The target is the S-protein homolog from Turnera subulata.

Target sequence: MNSHLLLLLITLSISQLSNALSWSSLPWNKKTVVIYNLADPVVRVDCRDGPDSLGERYLPYGTEKGYEIKFTDVLPNLYFFGDTIYQCNAKIRGVEKRKTQWNAYDDSVQGYFDCIKEPCIWKIKRDGLYYAKSPGAQEKRVITFADIP

Starting minibinder sequence: VNSPDGLTEEEVLDNLAERAFETVNQIDLSGVPLNGKVRFFVTVEDDRGRRATFRVTYERLPGYPSQYLEKV

Co-folded model of the target and the binder:
Amino acid sequence: MNSHLLLLLITLSISQLSNALSWSSLPWNKKTVVIYNLADPVVRVDCRDGPDSLGERYLPYGTEKGYEIKFTDVLPNLYFFGDTIYQCNAKIRGVEKRKTQWNAYDDSVQGYFDCIKEPCIWKIKRDGLYYAKSPGAQEKRVITFADIP
Amino acid sequence: VNSPDGLTEEEVLDNLAERAFETVNQIDLSGVPLNGKVRFFVTVEDDRGRRATFRVTYERLPGYPSQYLEKV
């Protein structure tokens, strides 16, 4: 590997990051994830930002009343602050706990512009966890709770 | 599972939380302004006299409201 080429690529990356230094104070870095319960009359969800739990929450059934998580997401590696990850666990009747643990947001998975203009959507259903990039986007089942023949 | 009706403590709390949502659904929250947020307590009781108090959080958002409970 040419060390001058590698150093140049690192320098260009640092330049682009310096232009984004004000991003953390700007409103367009505000991201939103919403979690809906479509599985049981009540579902418990406990999400955490790294080691910090947001607290166990009881979610009503339906698409009209969601659990909203709002946060600021800075550019990866801008200040070496680490990744933004919201790990969640849901308690669903008849589903094992290890199958209902997921990342509702992960910098390495969601794109830089995701979850800003419109919230990113998670739907907890009896058969799995569903994700959509926006309220109007086609949802996809990311995690399956039951065996599929 | 130690309760007289065979429910676990968690199942009892889930049933009480469902009753709490039924109560909250009857409260007129239309006065909360856009992007407004309110928190209040609801105490509910089941058919066997078991009780719980929940803190209700409601936020009126441009799309759908955010609503959840926390056990007190």

All structures and binding outcomes here come from computation, not from measurement.

## Candidate 1: Y68→L

The starting design is the first template, the design against which a candidate is compared. Its Y68, on strand 3, hydrogen-bonds to target R57 and rests against target R57 and Y67. With Y68→L, the binder is far less likely to bind, by the model. No reliable pose emerges. Leucine lacks both the flat ring and the hydroxyl, and either loss could matter.

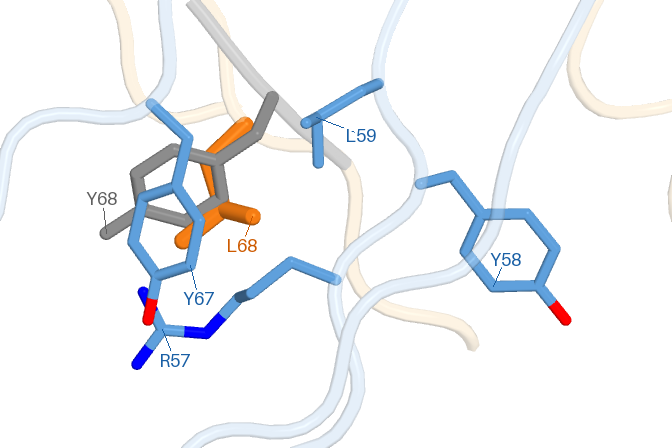
Y68→L laid onto the template's pose near target R57 and Y67, with the old side chain gray, the new one orange and target residues blue. Each close-up shows one of several predicted models, with close polar atoms joined by dashes; only those that persist from model to model count as bonds in the text.

## Candidate 2: R51→T/S66→N

Binder R51, on strand 2, has no lasting target contact, while S66, on strand 3, hydrogen-bonds to the backbone of target G66. The model rates this pair more likely to bind, and it becomes the template.

T51 also stays clear of the target. N66 lies against target E68 and bonds to its backbone. Binder Y64 gains a hydrogen bond to target E68, and binder E18 meets target V42. Binder E59 loses its salt bridge to target K70, and binder L61 leaves target E68. The rearranged strand contacts may help, but neither substitution is tested alone.

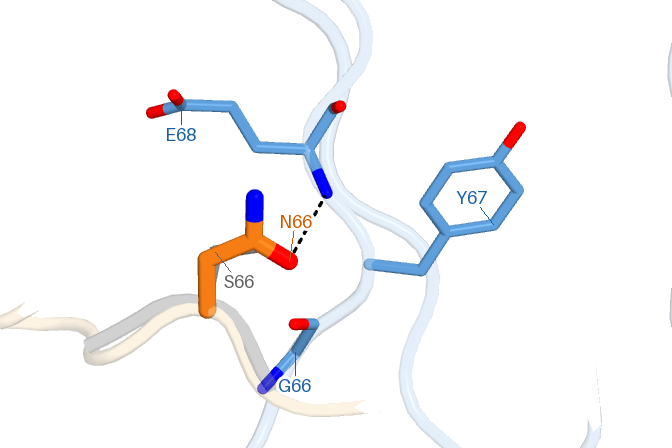
S66→N beside target G66, Y67 and E68.

## Candidate 3: Y68→F

Y68→F removes only the hydroxyl from the binder tyrosine that touches target R57 and Y67. By the model, binding is about as likely as before, and the template stays. F68 still lies against target R57, without the hydrogen bond. This suggests that the ring, which can stack on arginine's flat charged group, matters more than the hydroxyl.

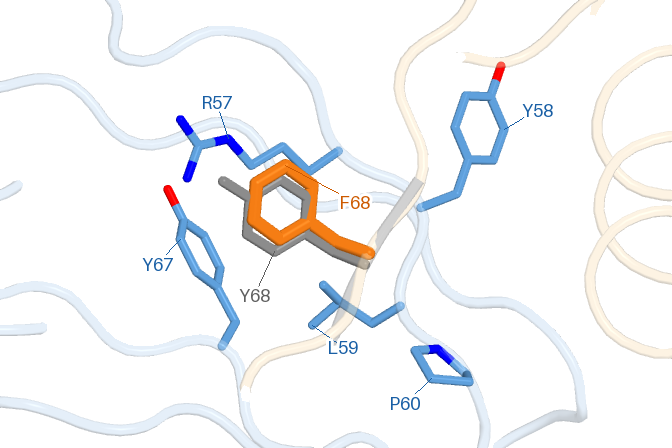
Y68→F with target R57, Y58 and Y67.

## Candidate 4: F54→L

Binder F54 reaches from strand 2 to target Y58. Leucine here leaves the design much less likely to bind in the model. L54 makes no consistent target contact, and the hydrogen bond from binder Y64 to target E68 also disappears. The smaller side chain probably falls short of the tyrosine, so being hydrophobic is not enough.

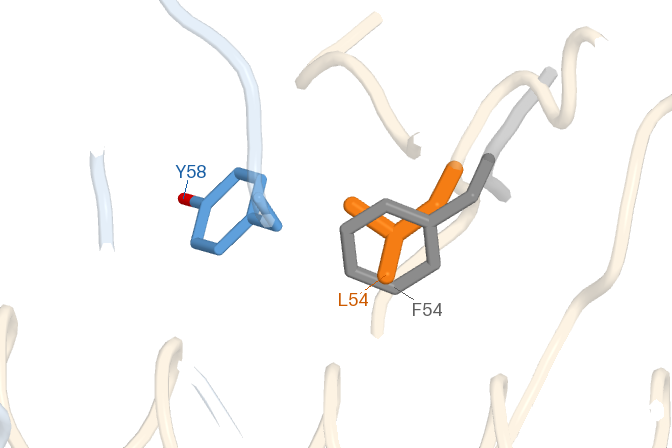
F54→L next to target Y58.

## Candidate 5: A17→F

On helix 1, binder A17 sits against target V42 and Y58. The A17→F candidate is predicted to be far less likely to bind, and it finds no dependable placement. A space that suits a methyl group probably cannot take a phenyl ring without pushing the helix away.

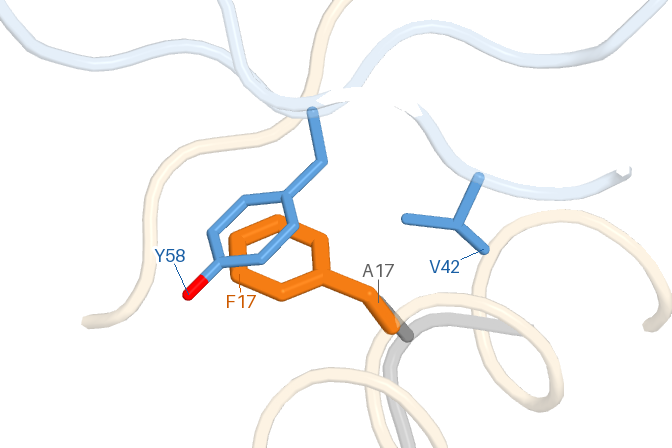
A17→F laid onto the template's pose at target V42 and Y58.

## Candidate 6: F21→R/Y64→S

Binder F21, on helix 1, covers target V42, Y58, L59 and P60. Binder Y64, on strand 3, touches target V34, E68 and P119 and hydrogen-bonds to that glutamate. Replacing both makes binding far less likely, by the model, and leaves the pose uncertain. Arginine brings charge to a largely nonpolar patch, and serine gives up most of tyrosine's surface. Either could account for the drop.

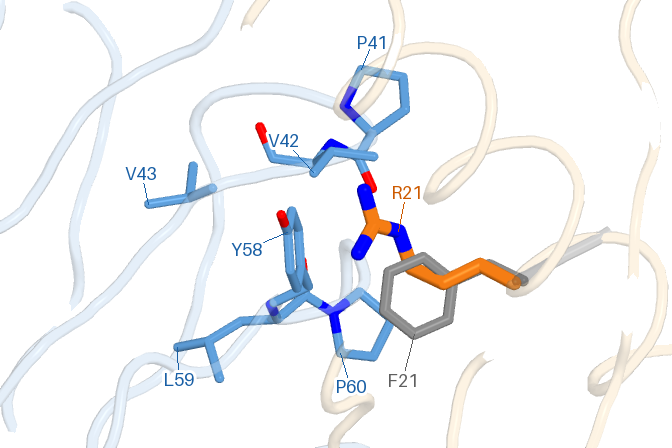
F21→R laid onto the template's pose among target V42, Y58, L59 and P60.

## Candidate 7: P65→R/Y68→D

Binder P65 touches target E64 and forms a backbone hydrogen bond with target G66, while binder Y68 lies on target R57 and Y67. The model finds the double substitution much less likely to bind and cannot place it convincingly. Losing the ring at 68 may be enough, as with leucine, even though aspartate could in principle pair with arginine. The effect of R65 cannot be separated out.

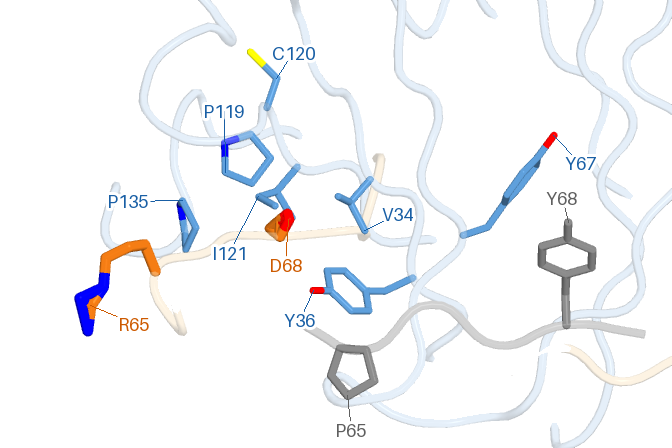
P65→R/Y68→D laid onto the template's pose, with target V34, Y36, Y67 and P119.

## Candidate 8: E70→S

Binder E70, on strand 3, rests against target R57. With serine in its place, the design is far less likely to bind, according to the model. S70 only grazes target E56 and R57. The likely cost is the loss of a long, negatively charged side chain beside the arginine.

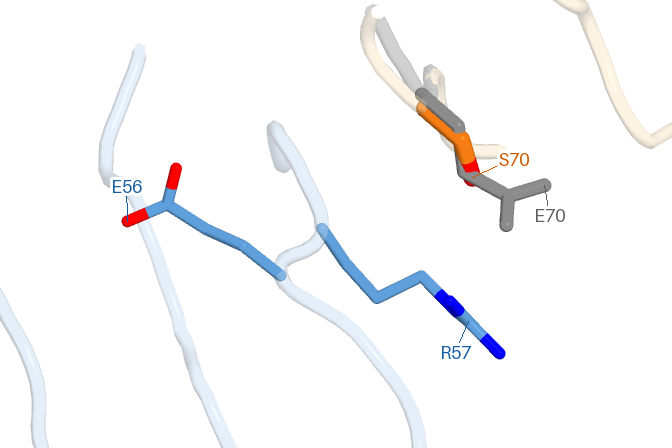
E70→S near target E56 and R57.

## Candidate 9: E10→Y/D14→F

Both binder residues sit on helix 1 and form salt bridges with target R44. E10 also hydrogen-bonds to R44 through backbone and pairs with target K91, while D14 touches target R93. Aromatics at both positions are predicted to make binding far less likely. No trustworthy pose results. This basic patch probably needs acidic partners, though added bulk may also hurt, and the two substitutions cannot be told apart.

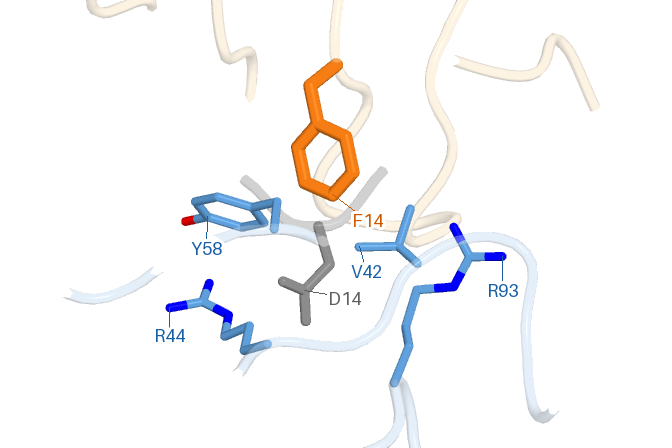
D14→F laid onto the template's pose near target R44 and R93.

## Candidate 10: Q67→L

Binder Q67, on strand 3, lies against target P60 and K65, and its backbone pairs with target G66. By the model, Q67→L is more likely to bind, so it is the new template. L67 keeps the same contacts. A nonpolar side chain plausibly suits the proline ring and the lysine's hydrocarbon stem better than an amide does.

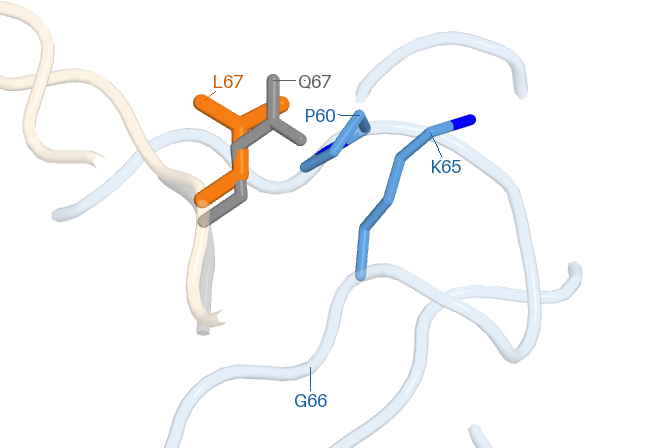
Q67→L against target P60, K65 and G66.

## Candidate 11: Y68→F

Y68→F is now tried in the L67 template, where binder Y68 rests on target R57 and hydrogen-bonds to it. The modelled likelihood of binding is essentially unchanged, and tyrosine is kept. F68 contacts target R57 and Y67. The hydroxyl again appears dispensable when the ring remains.

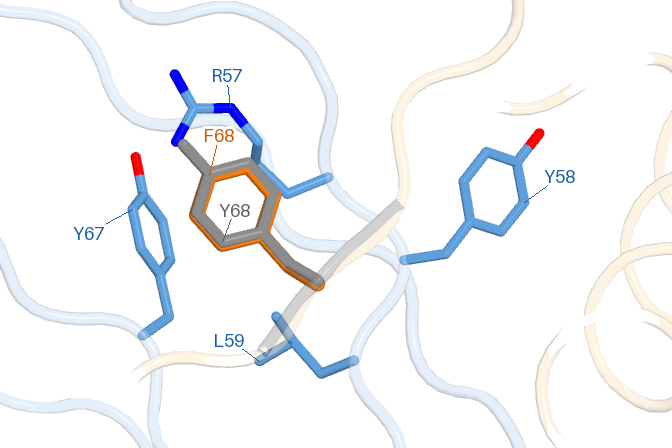
Y68→F beside target R57 and Y67.

## Candidate 12: N15→T

Binder N15, on helix 1, hydrogen-bonds to R93 in a target loop. The threonine version is less likely to bind, by the model. T15 scarcely reaches the arginine. Its short, branched side chain probably cannot put an acceptor where asparagine does.

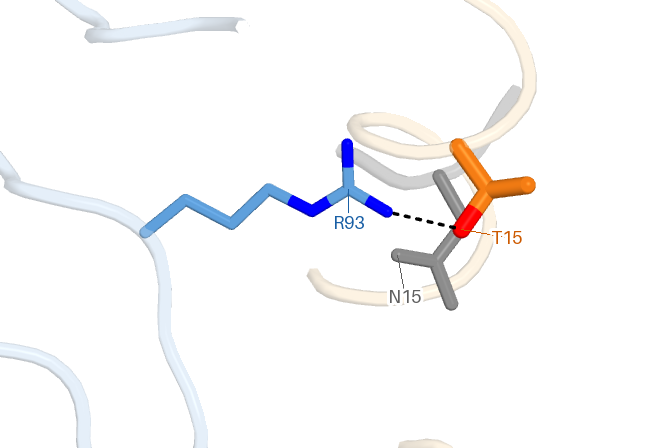
N15→T near target R93.

## Candidate 13: Y68→I

Isoleucine replaces the binder tyrosine that lies on and bonds to target R57. The model judges this candidate much less likely to bind. I68 touches target R57 and Y67, and binder E70 gains a salt bridge to target R57, but binder L67 loses its backbone bond to target G66. As with leucine, an aliphatic group seems a poor stand-in for the ring.

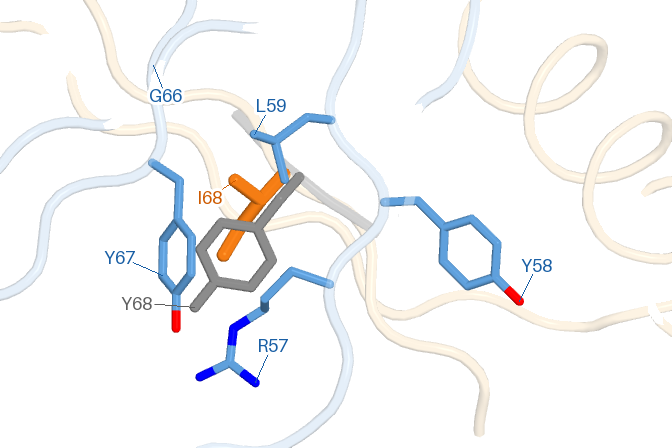
Y68→I with target R57, G66 and Y67.

## Candidate 14: N15→D/E70→R

Binder N15 hydrogen-bonds to target R93, and in this template binder E70 only brushes target E56 and R57. Together the substitutions make the design far less likely to bind, by the model.

D15 forms a salt bridge with target R93, but R70 brings a positive charge against target R57. Binder Y68 loses its hydrogen bond to that arginine, and binder E18 leaves target V42. Repulsion is a plausible cause, consistent with serine also faring badly without the acid at 70, but D15 is not tested alone.

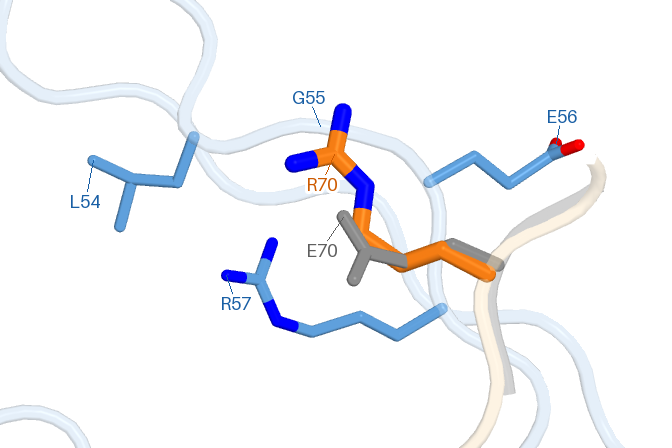
E70→R beside target E56 and R57.

## Candidate 15: R39→E/N66→S

Binder R39, on strand 1, makes no regular target contact, and binder N66 rests on target E68. This candidate is about as likely to bind as the template in the model, and is not carried forward. E39 stays off the target, S66 regains its bond to the backbone of target G66, and binder E70 forms a salt bridge with target R57. Position 66 seems to accept either small polar residue, which leaves the source of candidate 2's gain open.

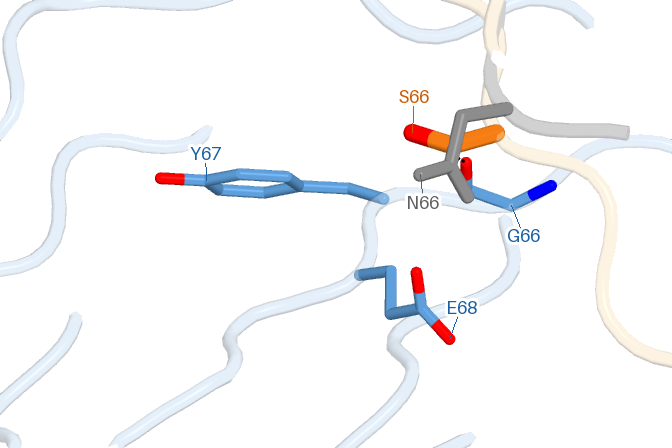
N66→S alongside target G66, Y67 and E68.

## Candidate 16: Y68→Q

Glutamine offers a flexible polar side chain in place of the binder tyrosine bonded to target R57. Binding becomes far less likely, by the model. Q68 touches target R57 and Y67 without the hydrogen bond, and binder E70 pairs with target R57. Touching the same neighbors is apparently insufficient, since only aromatic residues hold up at 68.

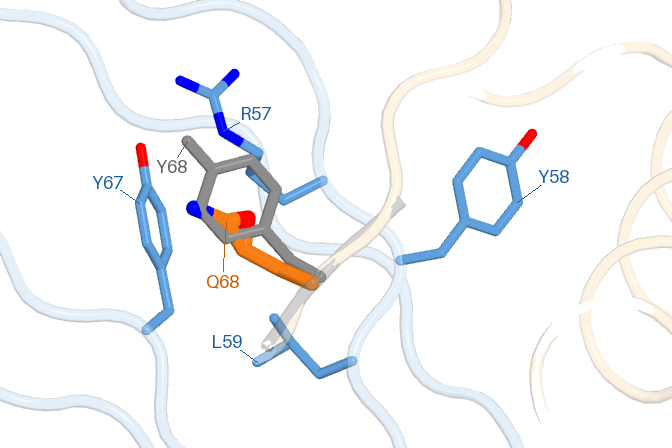
Y68→Q near target R57 and Y67.

## Candidate 17: N15→Q

N15→Q lengthens by one carbon the binder amide that hydrogen-bonds to target R93. The model makes this design less likely to bind. Q15 has no stable target contact, and binder E18 loses its salt bridge to target R93. Taken with threonine, this suggests that the position depends on precise reach as well as polarity.

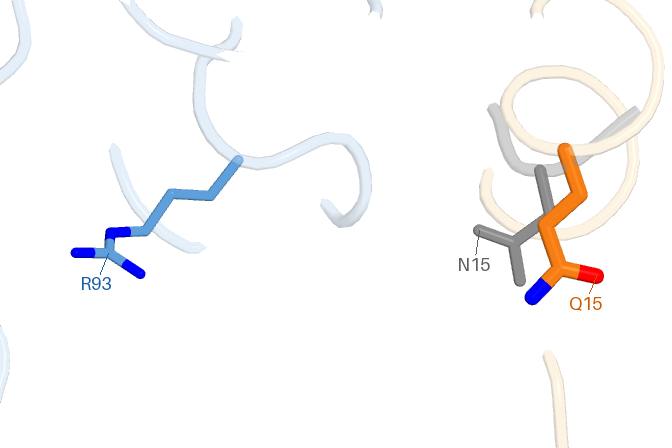
N15→Q near target R93.

## Candidate 18: P65→D

Binder P65, on strand 3, touches target E64 and pairs through its backbone with target G66. With aspartate, the design is predicted to be more likely to bind, and it takes over as the template.

D65 forms backbone hydrogen bonds with both target E64 and G66, and binder E70 makes a salt bridge with target R57. Proline has no backbone NH, so replacing it probably lets the strand pairing extend. The gain may owe more to the backbone than to the acid.

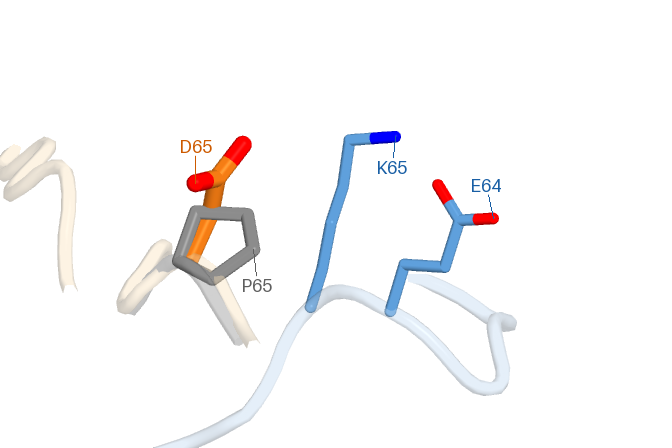
P65→D near target E64 and K65, with the old binder laid onto the new pose.

## Candidate 19: V38→A

Binder V38, on strand 1, has no persistent contact with the target. By the model, V38→A is neither more nor less likely to bind, and the template stands. A38 makes no lasting contact either, so the lost bulk seems unimportant to the interface.

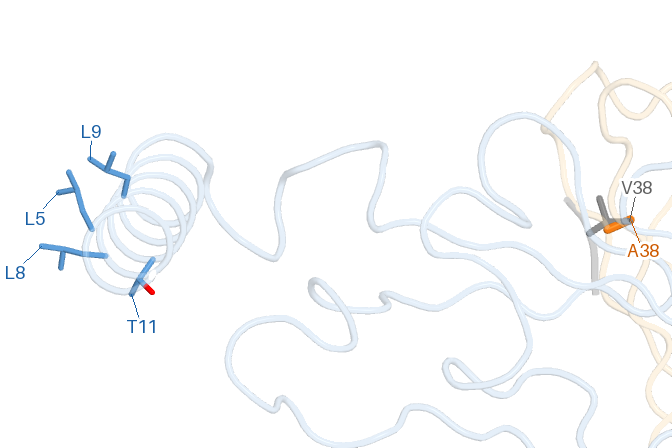
V38→A with target L5, L8, L9 and T11.

## The resulting design and what the target favors

The best design is candidate 18, carrying R51→T/P65→D/S66→N/Q67→L. By the model, it is far more likely to bind than the starting design, and its interface is confidently predicted.

Final sequence: VNSPDGLTEEEVLDNLAERAFETVNQIDLSGVPLNGKVRFFVTVEDDRGRTATFRVTYERLPGYDNLYLEKV

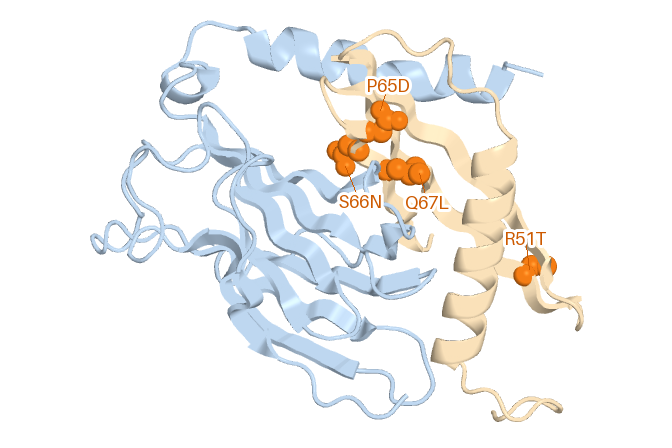
The whole final complex, with the target pale blue, the binder pale orange and side chains that differ from the start as orange spheres.

The predictions favor a binder strand that pairs its backbone with target Y58, E64 and G66. Along it, they favor aspartate over proline at 65, a small polar residue at 66 and leucine over glutamine at 67. Beside target R57, they favor an aromatic ring at binder 68 and glutamate at 70.

At the nonpolar patch around target V42 and Y58, the modelled fit calls for a small residue at binder 17 and phenylalanine at 54. Target R44, K91 and R93 are met by the acids at binder 10, 14 and 18 and by asparagine at 15. Binder F21, Y64, E10 and D14 look worth keeping, though they are changed only in pairs, and E18 is never varied.

The predictions argue against bulk at binder 17, a smaller side chain at 54, a nonaromatic residue at 68, threonine or glutamine at 15, and removing or reversing the negative charge next to target R57.